# Shaping a nanobody against a DUF1653 protein

An aspartate sits on a strand of our target, a bacterial DUF1653 domain-containing protein, offering both a negative charge and a backbone that can hydrogen-bond. We follow a 114-residue nanobody designed against the surface around it. All structures and effects on binding here are computed by a predictive model, not measured.

Target: MSADILVHQSVYHFGGQDYPVCVYSRPDGSHVARTAFSAEDVIVNDGPTLEEVLAKHQRLLPLAVNSRQLLRNFRSER

Starting nanobody: QVQLVESGGGLVQAEGSLRLSCLVSGDTSNAIAMGWYRQAPGKQREFVARIRNDGSTKYADSVRGRFTISKDNSKKTLYLQMGSLQPEDTAVYYCRLLAFLPYWGQGTQVTVSS

Structure prediction before any mutation:
């Protein structure tokens, strides 16, 4: 099998917003977590297990959200 | 492709009630939840309520006890029953399907007069 397999879906709630998190198992046994802000804006984190990659993704997701919010705020204030 | 169409908005007096509907079409097999969000003029879109596939719900603190989210899978429709409405609830209300890619409806206006 050459395709990643979806093994986990959850919703991360941060700053009054919902962010779906999808975790895939790769053929080599590693895992990847993904959250899409749009079709063109997807954050990805890799890890060896579901637990580890989900924890990593949840730690990093607030940073990704905050950086996008900062860019939006700068544009609307200018 | 997924489409979400909100309806049921309108003008209502304070302390009144409205029921919003969201008709869902297309393939929803990879969705894990559905939700309602709202955006008042000059503010960011904010979470109102979410219902997961297992029926569990979550509400923003500002609407807890006044709003009820529900769904009818046979009609592919998401509902928001809004009670005890206040002028602060005035906003465009959006339906959302929580899947990998974001799917939003066009929004329906709710205006609460004092």
């Amino acid at each position: 099998m050459s395709a990643d397999i979806l093994v986990h879906q959850s919703v991360y709630h941060f700053g009054g917003q919902d962010y779906p998190v999808c975790v895939y198992s790769r053929p080599d046994g590693s895992h990847v977590a993904r959250t899409a802000f749009s079709a063109e804006d997807v954050i990805v984190n890799d890890g060896p297990t579901l637990e580890e990659v989900l924890a990593k993704h949840q730690r990093l997701l607030p940073l990704a959200v905050n950086s996008r919010q900062l860019l939006r705020n700068f544009r609307s204030e200018r | 492709q997924v489409q979400l169409v909100e309806s049921g908005g309108g003008l209502v007096q304070a302390e009144g009630s409205l029921r919003l509907s969201c008709l869902v079409s297309g393939d929803t097999s990879n969705a894990i939840a559905m939700g309602w969000y709202r955006q008042a003029p000059g503010k960011q879109r904010e979470f109102v309520a979410r219902i997961r596939n297992d029926g569990s719900t979550k509400y923003a603190d500002s609407v807890r006890g006044r709003f009820t989210i529900s769904k009818d899978n046979s009609k592919k429709t998401l509902y928001l029953q809004m009670g005890s409405l206040q002028p602060e609830d005035t906003a465009v209300y959006y339906c959302r399907l929580l899947a990998f890619l974001p799917y939003w409806g066009q929004g329906t206006q709710v205006t609460v007069s004092s």

Residues are numbered sequentially along each chain, not by an antibody scheme, which makes that aspartate the target's Asp18. Every substitution is in the nanobody, and each mutant is compared with the baseline, the best design so far.

## 1. Arg52Glu and Leu98Ile

How would you rate Arg52Glu in CDR2 together with Leu98Ile in CDR3? Beneficial, by prediction, and both enter the baseline.

Arg52 only grazes the target's Gln9, Ser10 and Val11, and Glu52 makes no lasting contact. Leu98 lies against target Val11, Asp18 and Pro20. Ile98, which branches closer to the backbone, keeps only Pro20, which the nanobody's Ile32 now reaches too. These contacts do not clearly explain the gain or say which substitution earns it.

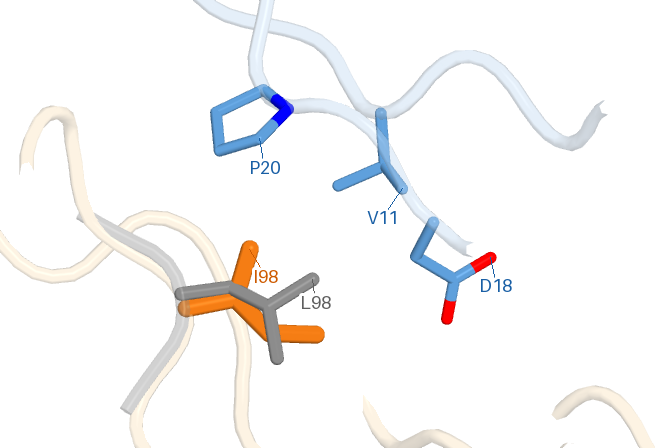
Leu98Ile beside target Val11, Asp18 and Pro20, with the old side chain gray, the new one orange and target residues blue. Throughout, dashed lines are the polar contacts of just the one model drawn; a bond that most other predictions lack is treated as absent in the text.

## 2. Phe100Ile and Leu101Tyr

Does a mutant with Phe100Ile and Leu101Tyr, both in CDR3, gain or lose affinity? It is predicted to lose a great deal.

Phe100 rests its ring on the target's Cys22, Arg34, Thr35, Ala36 and Val42, while Leu101 meets target Ala39. The mutant cannot be placed reliably. Isoleucine may cover too little of that patch, or tyrosine may crowd its neighbors.

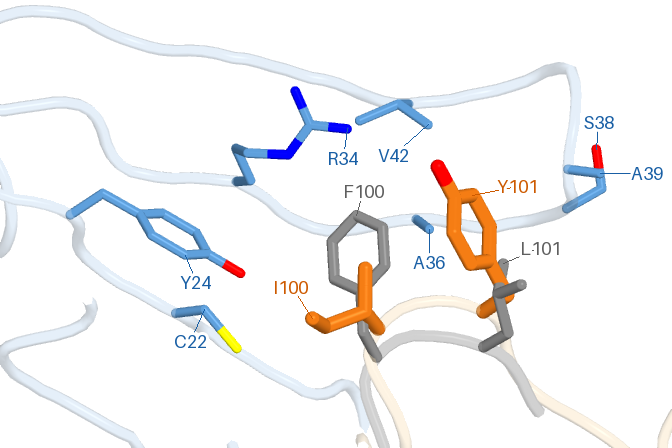
Phe100Ile and Leu101Tyr near target Cys22, Arg34, Ala36, Ala39 and Val42.

## 3. Glu52Leu and Ile98Met

Should we welcome Glu52Leu with Ile98Met, or worry? Worry: binding is predicted to worsen.

Glu52 has no stable partner to lose, whereas Ile98 leans on target Pro20. The pair swaps a charge for a hydrophobic group and a compact branch for a flexible chain, but the resulting complex is too uncertain to show which matters.

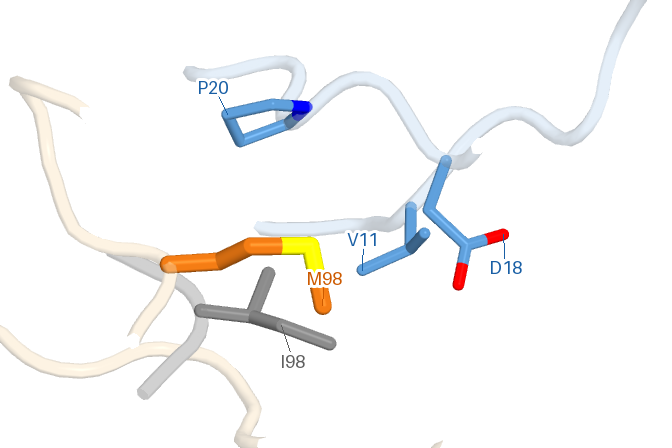
Ile98Met near target Val11, Asp18 and Pro20.

## 4. Asn30Gln

What happens if we go with Asn30Gln in CDR1? Predicted binding is roughly unchanged, so the baseline keeps Asn30.

Both amides merely brush the target's Gln9. At this edge of the interface, an extra methylene seems to make little difference.

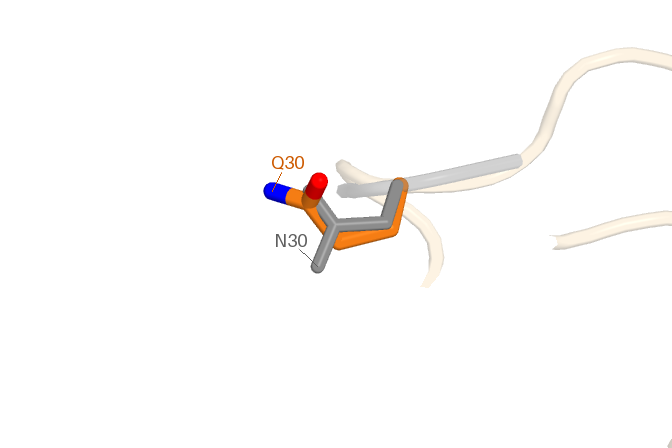
Asn30Gln, with no target residue close enough to be drawn.

## 5. Arg96Lys and Ile98Met

What would you expect from Arg96Lys and Ile98Met in CDR3? They probably weaken binding, the model says.

Lys96 keeps arginine's hydrogen bond to the backbone of target Asp18, and Met98 spreads from target Pro20 onto Val11, Asp18 and Tyr19. Elsewhere, the nanobody's Tyr37 trades its side-chain contacts with Asp18 for a backbone hydrogen bond, and its Phe100 leaves target Thr35. Its Lys58 and Leu101 pick up target His13 and Ser38, respectively. Touching more residues need not mean fitting better, though neither substitution can be blamed alone.

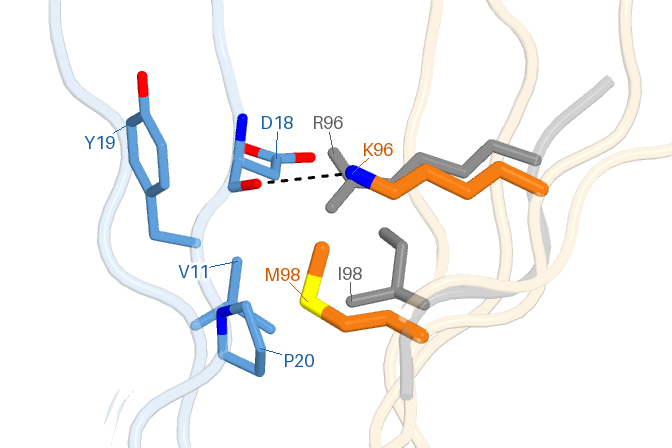
Arg96Lys and Ile98Met beside target Val11, Asp18, Tyr19 and Pro20.

## 6. Ile98Lys and Phe100Leu

How does predicted affinity change with Ile98Lys and Phe100Leu? It falls sharply, and no dependable binding arrangement emerges.

Lysine brings a charge to where Ile98 meets the target's nonpolar Pro20. Leucine removes the ring that spans the patch around target Cys22 and Val42. Either could be costly.

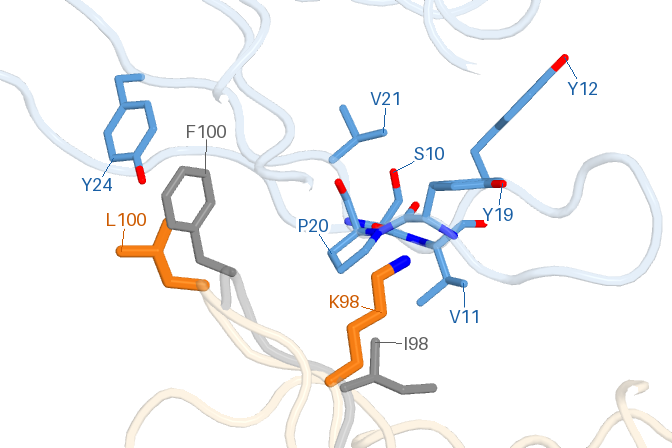
Ile98Lys and Phe100Leu, overlaid on the baseline pose, near target Val11, Tyr19, Pro20 and Tyr24.

## 7. Arg96Trp

How would you rate Arg96Trp? Very harmful, by prediction.

Arg96 donates a hydrogen bond to the backbone of target Asp18 from the tip of a long, positively charged chain. Tryptophan is neutral, rigid and bulky, and probably cannot do the same, although the mutant's placement is too doubtful to check.

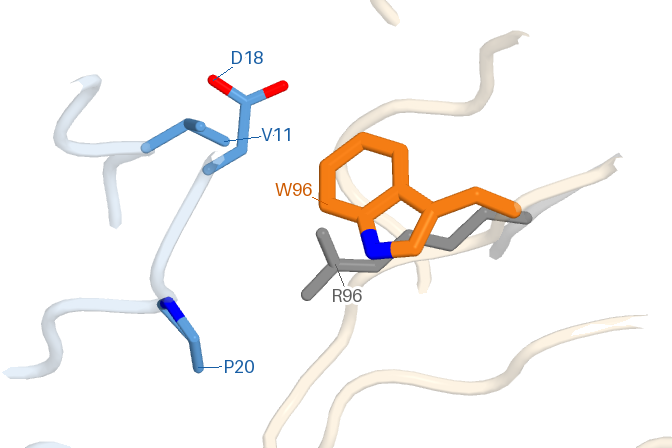
Arg96Trp near target Val11, Asp18 and Pro20.

## 8. Ile32Leu

Does the Ile32Leu mutant, altered in CDR1, gain or lose affinity? It loses predicted affinity.

Ile32 nestles against the target's Gln9, Ser10 and Pro20, while the leucine version finds no convincing fit. The two side chains are isomers, so the position of the branch seems to matter beyond simple hydrophobicity.

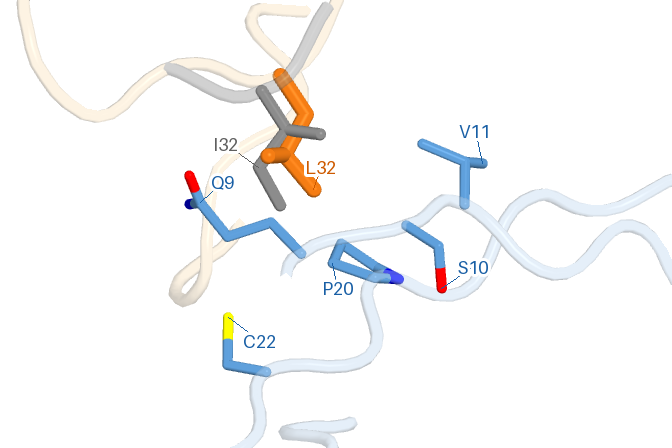
Ile32Leu near target Gln9, Ser10, Val11, Pro20 and Cys22.

## 9. Arg96Met

Is Arg96Met cause for hope or concern? Concern, as modelled binding worsens.

Methionine is long and flexible but cannot donate arginine's hydrogen bond, and it only skims target Asp18. The nanobody's Ile32 loses target Pro20, and its Phe100 loses target Arg34 and Thr35. Its Tyr37 gains target Gln17 and a bond to the Asp18 backbone, and its Lys58 gains target His13, apparently without making up the difference.

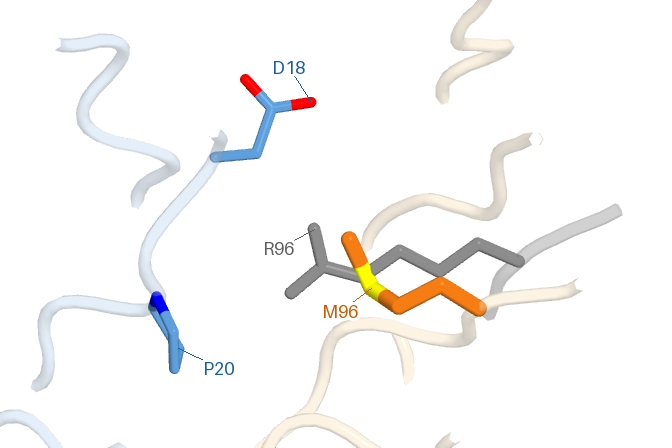
Arg96Met beside target Asp18 and Pro20.

## 10. Ile98Leu and Pro102Gln

What happens with Ile98Leu and Pro102Gln in CDR3? Very little changes in predicted binding, and neither is kept.

Leu98 adds target Val11 to Pro20. Where Pro102 grazes target Phe37, Gln102 hydrogen-bonds to the backbone of target Ala36, and the nanobody's Lys58 gains target His13. Meanwhile its Tyr37 shifts from the side chain of target Asp18 to the backbone, and its Phe100 loses target Thr35. Gains and losses may cancel.

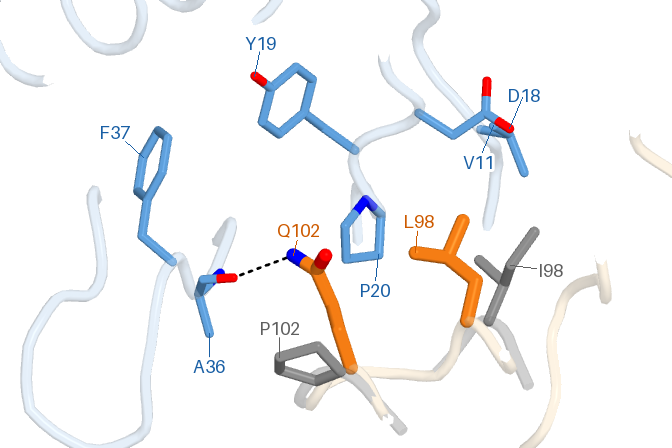
Ile98Leu and Pro102Gln near target Val11, Pro20, Ala36 and Phe37.

## 11. Arg50Tyr and Phe100Tyr

What would you expect of Arg50Tyr in CDR2 combined with Phe100Tyr? The prediction is much weaker binding, with no trustworthy complex.

Arg50 lies along target Val11 and forms a salt bridge with Asp18, which neutral tyrosine cannot replace. At position 100, the ring survives but brings a hydroxyl to a largely nonpolar contact. We cannot separate the two effects.

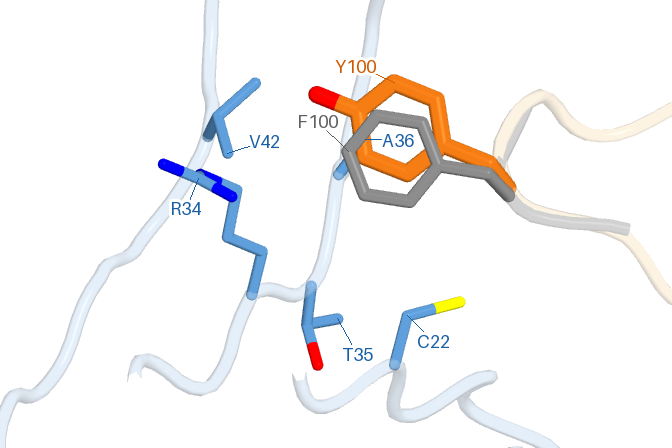
Phe100Tyr, overlaid on the baseline pose, near target Cys22, Arg34, Thr35, Ala36 and Val42.

## 12. Pro102Ser

How does predicted affinity respond to Pro102Ser? It rises greatly, and Ser102 joins the baseline.

Pro102 hardly reaches target Phe37, and Ser102 hardly reaches target Pro20, so direct contact explains little. Next door, however, the nanobody's Leu101 gains target Ser38. Removing proline's constraint on the backbone may let CDR3 settle better, though the mutant carrying glutamine here shows no such gain.

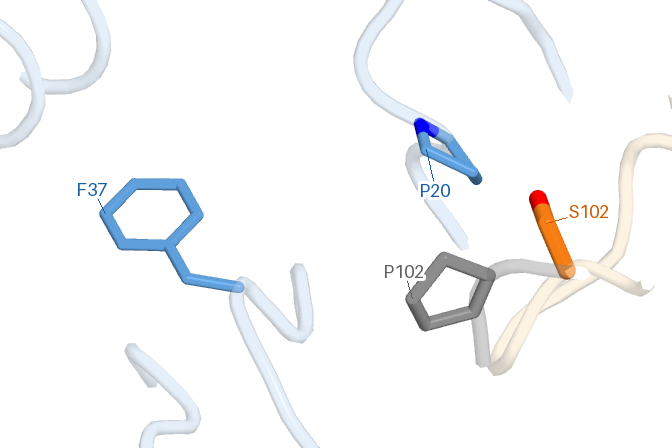
Pro102Ser near target Pro20 and Phe37.

## 13. Ile32Arg and Arg50Pro

How would you rate Ile32Arg with Arg50Pro? Severely harmful, the model predicts, and it cannot position the mutant with confidence.

A long, charged chain replaces the compact Ile32 against target Gln9 and Ser10. Proline removes Arg50's salt bridge to target Asp18 and may also distort the nanobody's strand. Either could account for the loss.

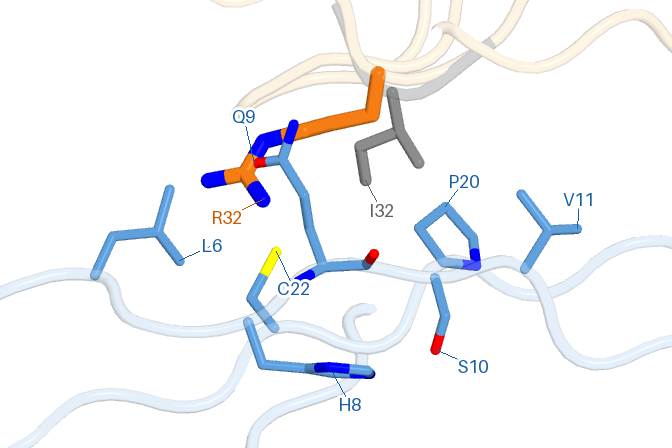
Ile32Arg, overlaid on the baseline pose, near target Gln9, Ser10, Val11 and Pro20.

## 14. Arg96Gln

Does the Arg96Gln mutant gain or lose affinity? It is computed to lose heavily, with no well-defined fit.

Glutamine can donate hydrogen bonds, but it is shorter than arginine and uncharged. Polarity alone seems insufficient to replace the link to the backbone of target Asp18.

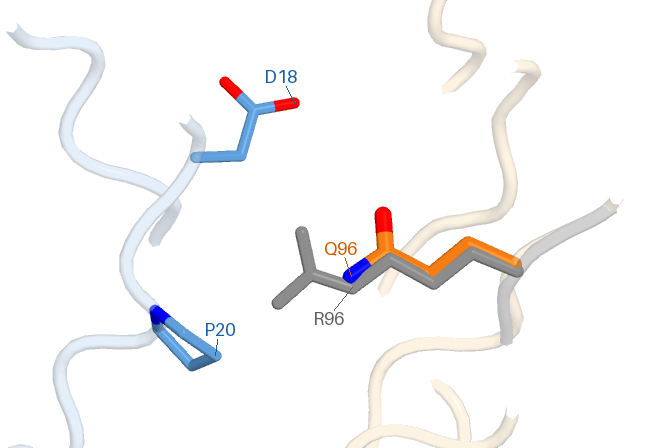
Arg96Gln, overlaid on the baseline pose, near target Asp18 and Pro20.

## 15. Arg96Leu

Should Arg96Leu please or worry us? It should worry us: predicted binding is far worse, and the placement is unreliable.

Leucine offers neither charge nor a side-chain donor for the backbone of target Asp18. Methionine lacks both too, yet costs less, perhaps because its unbranched chain better mimics arginine's stem.

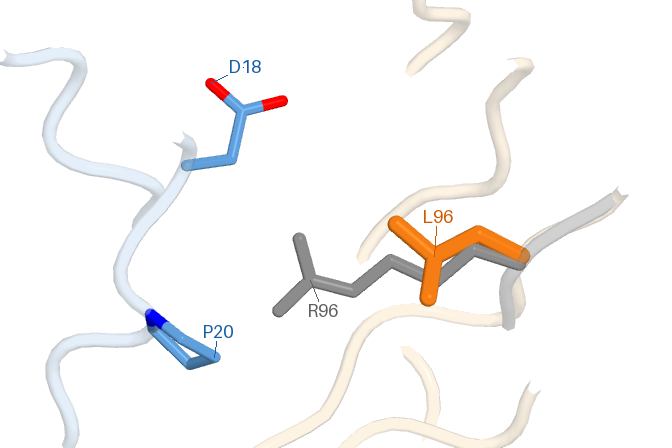
Arg96Leu, overlaid on the baseline pose, near target Asp18 and Pro20.

## 16. Arg50Asp

What happens if we go with Arg50Asp? Modelled binding gets much weaker, and no clear complex forms.

Aspartate is probably too short to keep Arg50's contact with target Val11, and it puts a negative charge where a positive one pairs with target Asp18. This single substitution supports the importance of Arg50, most likely through its salt bridge.

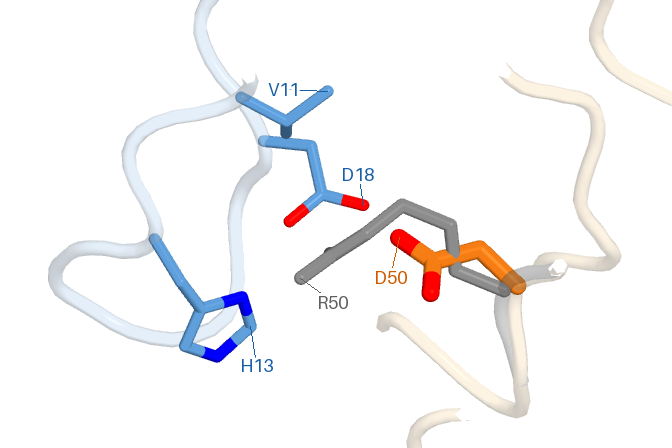
Arg50Asp, overlaid on the baseline pose, near target Val11, His13 and Asp18.

## What this target wants

The best design carries Arg52Glu, Leu98Ile and Pro102Ser. Its predicted binding is far better than the starting nanobody's, though the modelled interface is only moderately certain.

Final nanobody: QVQLVESGGGLVQAEGSLRLSCLVSGDTSNAIAMGWYRQAPGKQREFVARIENDGSTKYADSVRGRFTISKDNSKKTLYLQMGSLQPEDTAVYYCRLIAFLSYWGQGTQVTVSS

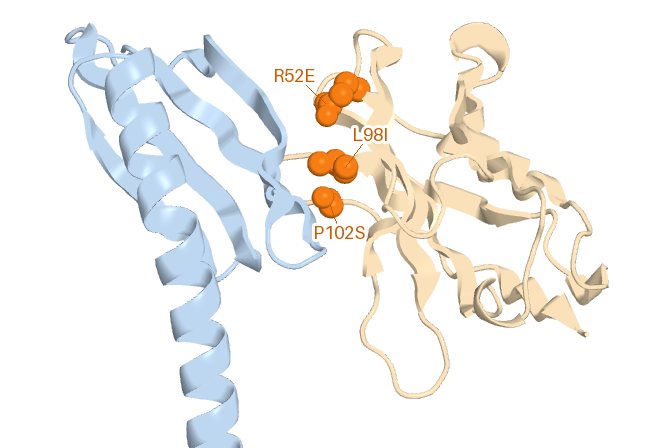
The final complex, with the target pale blue, the nanobody pale orange and side chains that differ from the start as orange spheres.

The predictions favor surrounding the target's Asp18 with two nanobody arginines: Arg50 for the salt bridge and Arg96 for the backbone hydrogen bond. Framework residues, never varied here, complete that region, with Tyr37 bonding to target Asp18, Arg45 to Gln17, and Phe47 meeting His13, Gly16 and Asp18.

They also favor well-fitted hydrophobic side chains on the nanobody: Ile32 against target Gln9 and Ser10, isoleucine or perhaps leucine at 98 against target Pro20, and Leu101 against target Ser38 and Ala39. Phe100, on the patch around target Cys22 and Val42, looks worth keeping, although it is only ever replaced alongside another substitution. Serine is preferred to proline at 102, despite making little contact.

The predictions argue against neutral residues at 96, a negative charge at 50, and even the modest change to leucine at 32.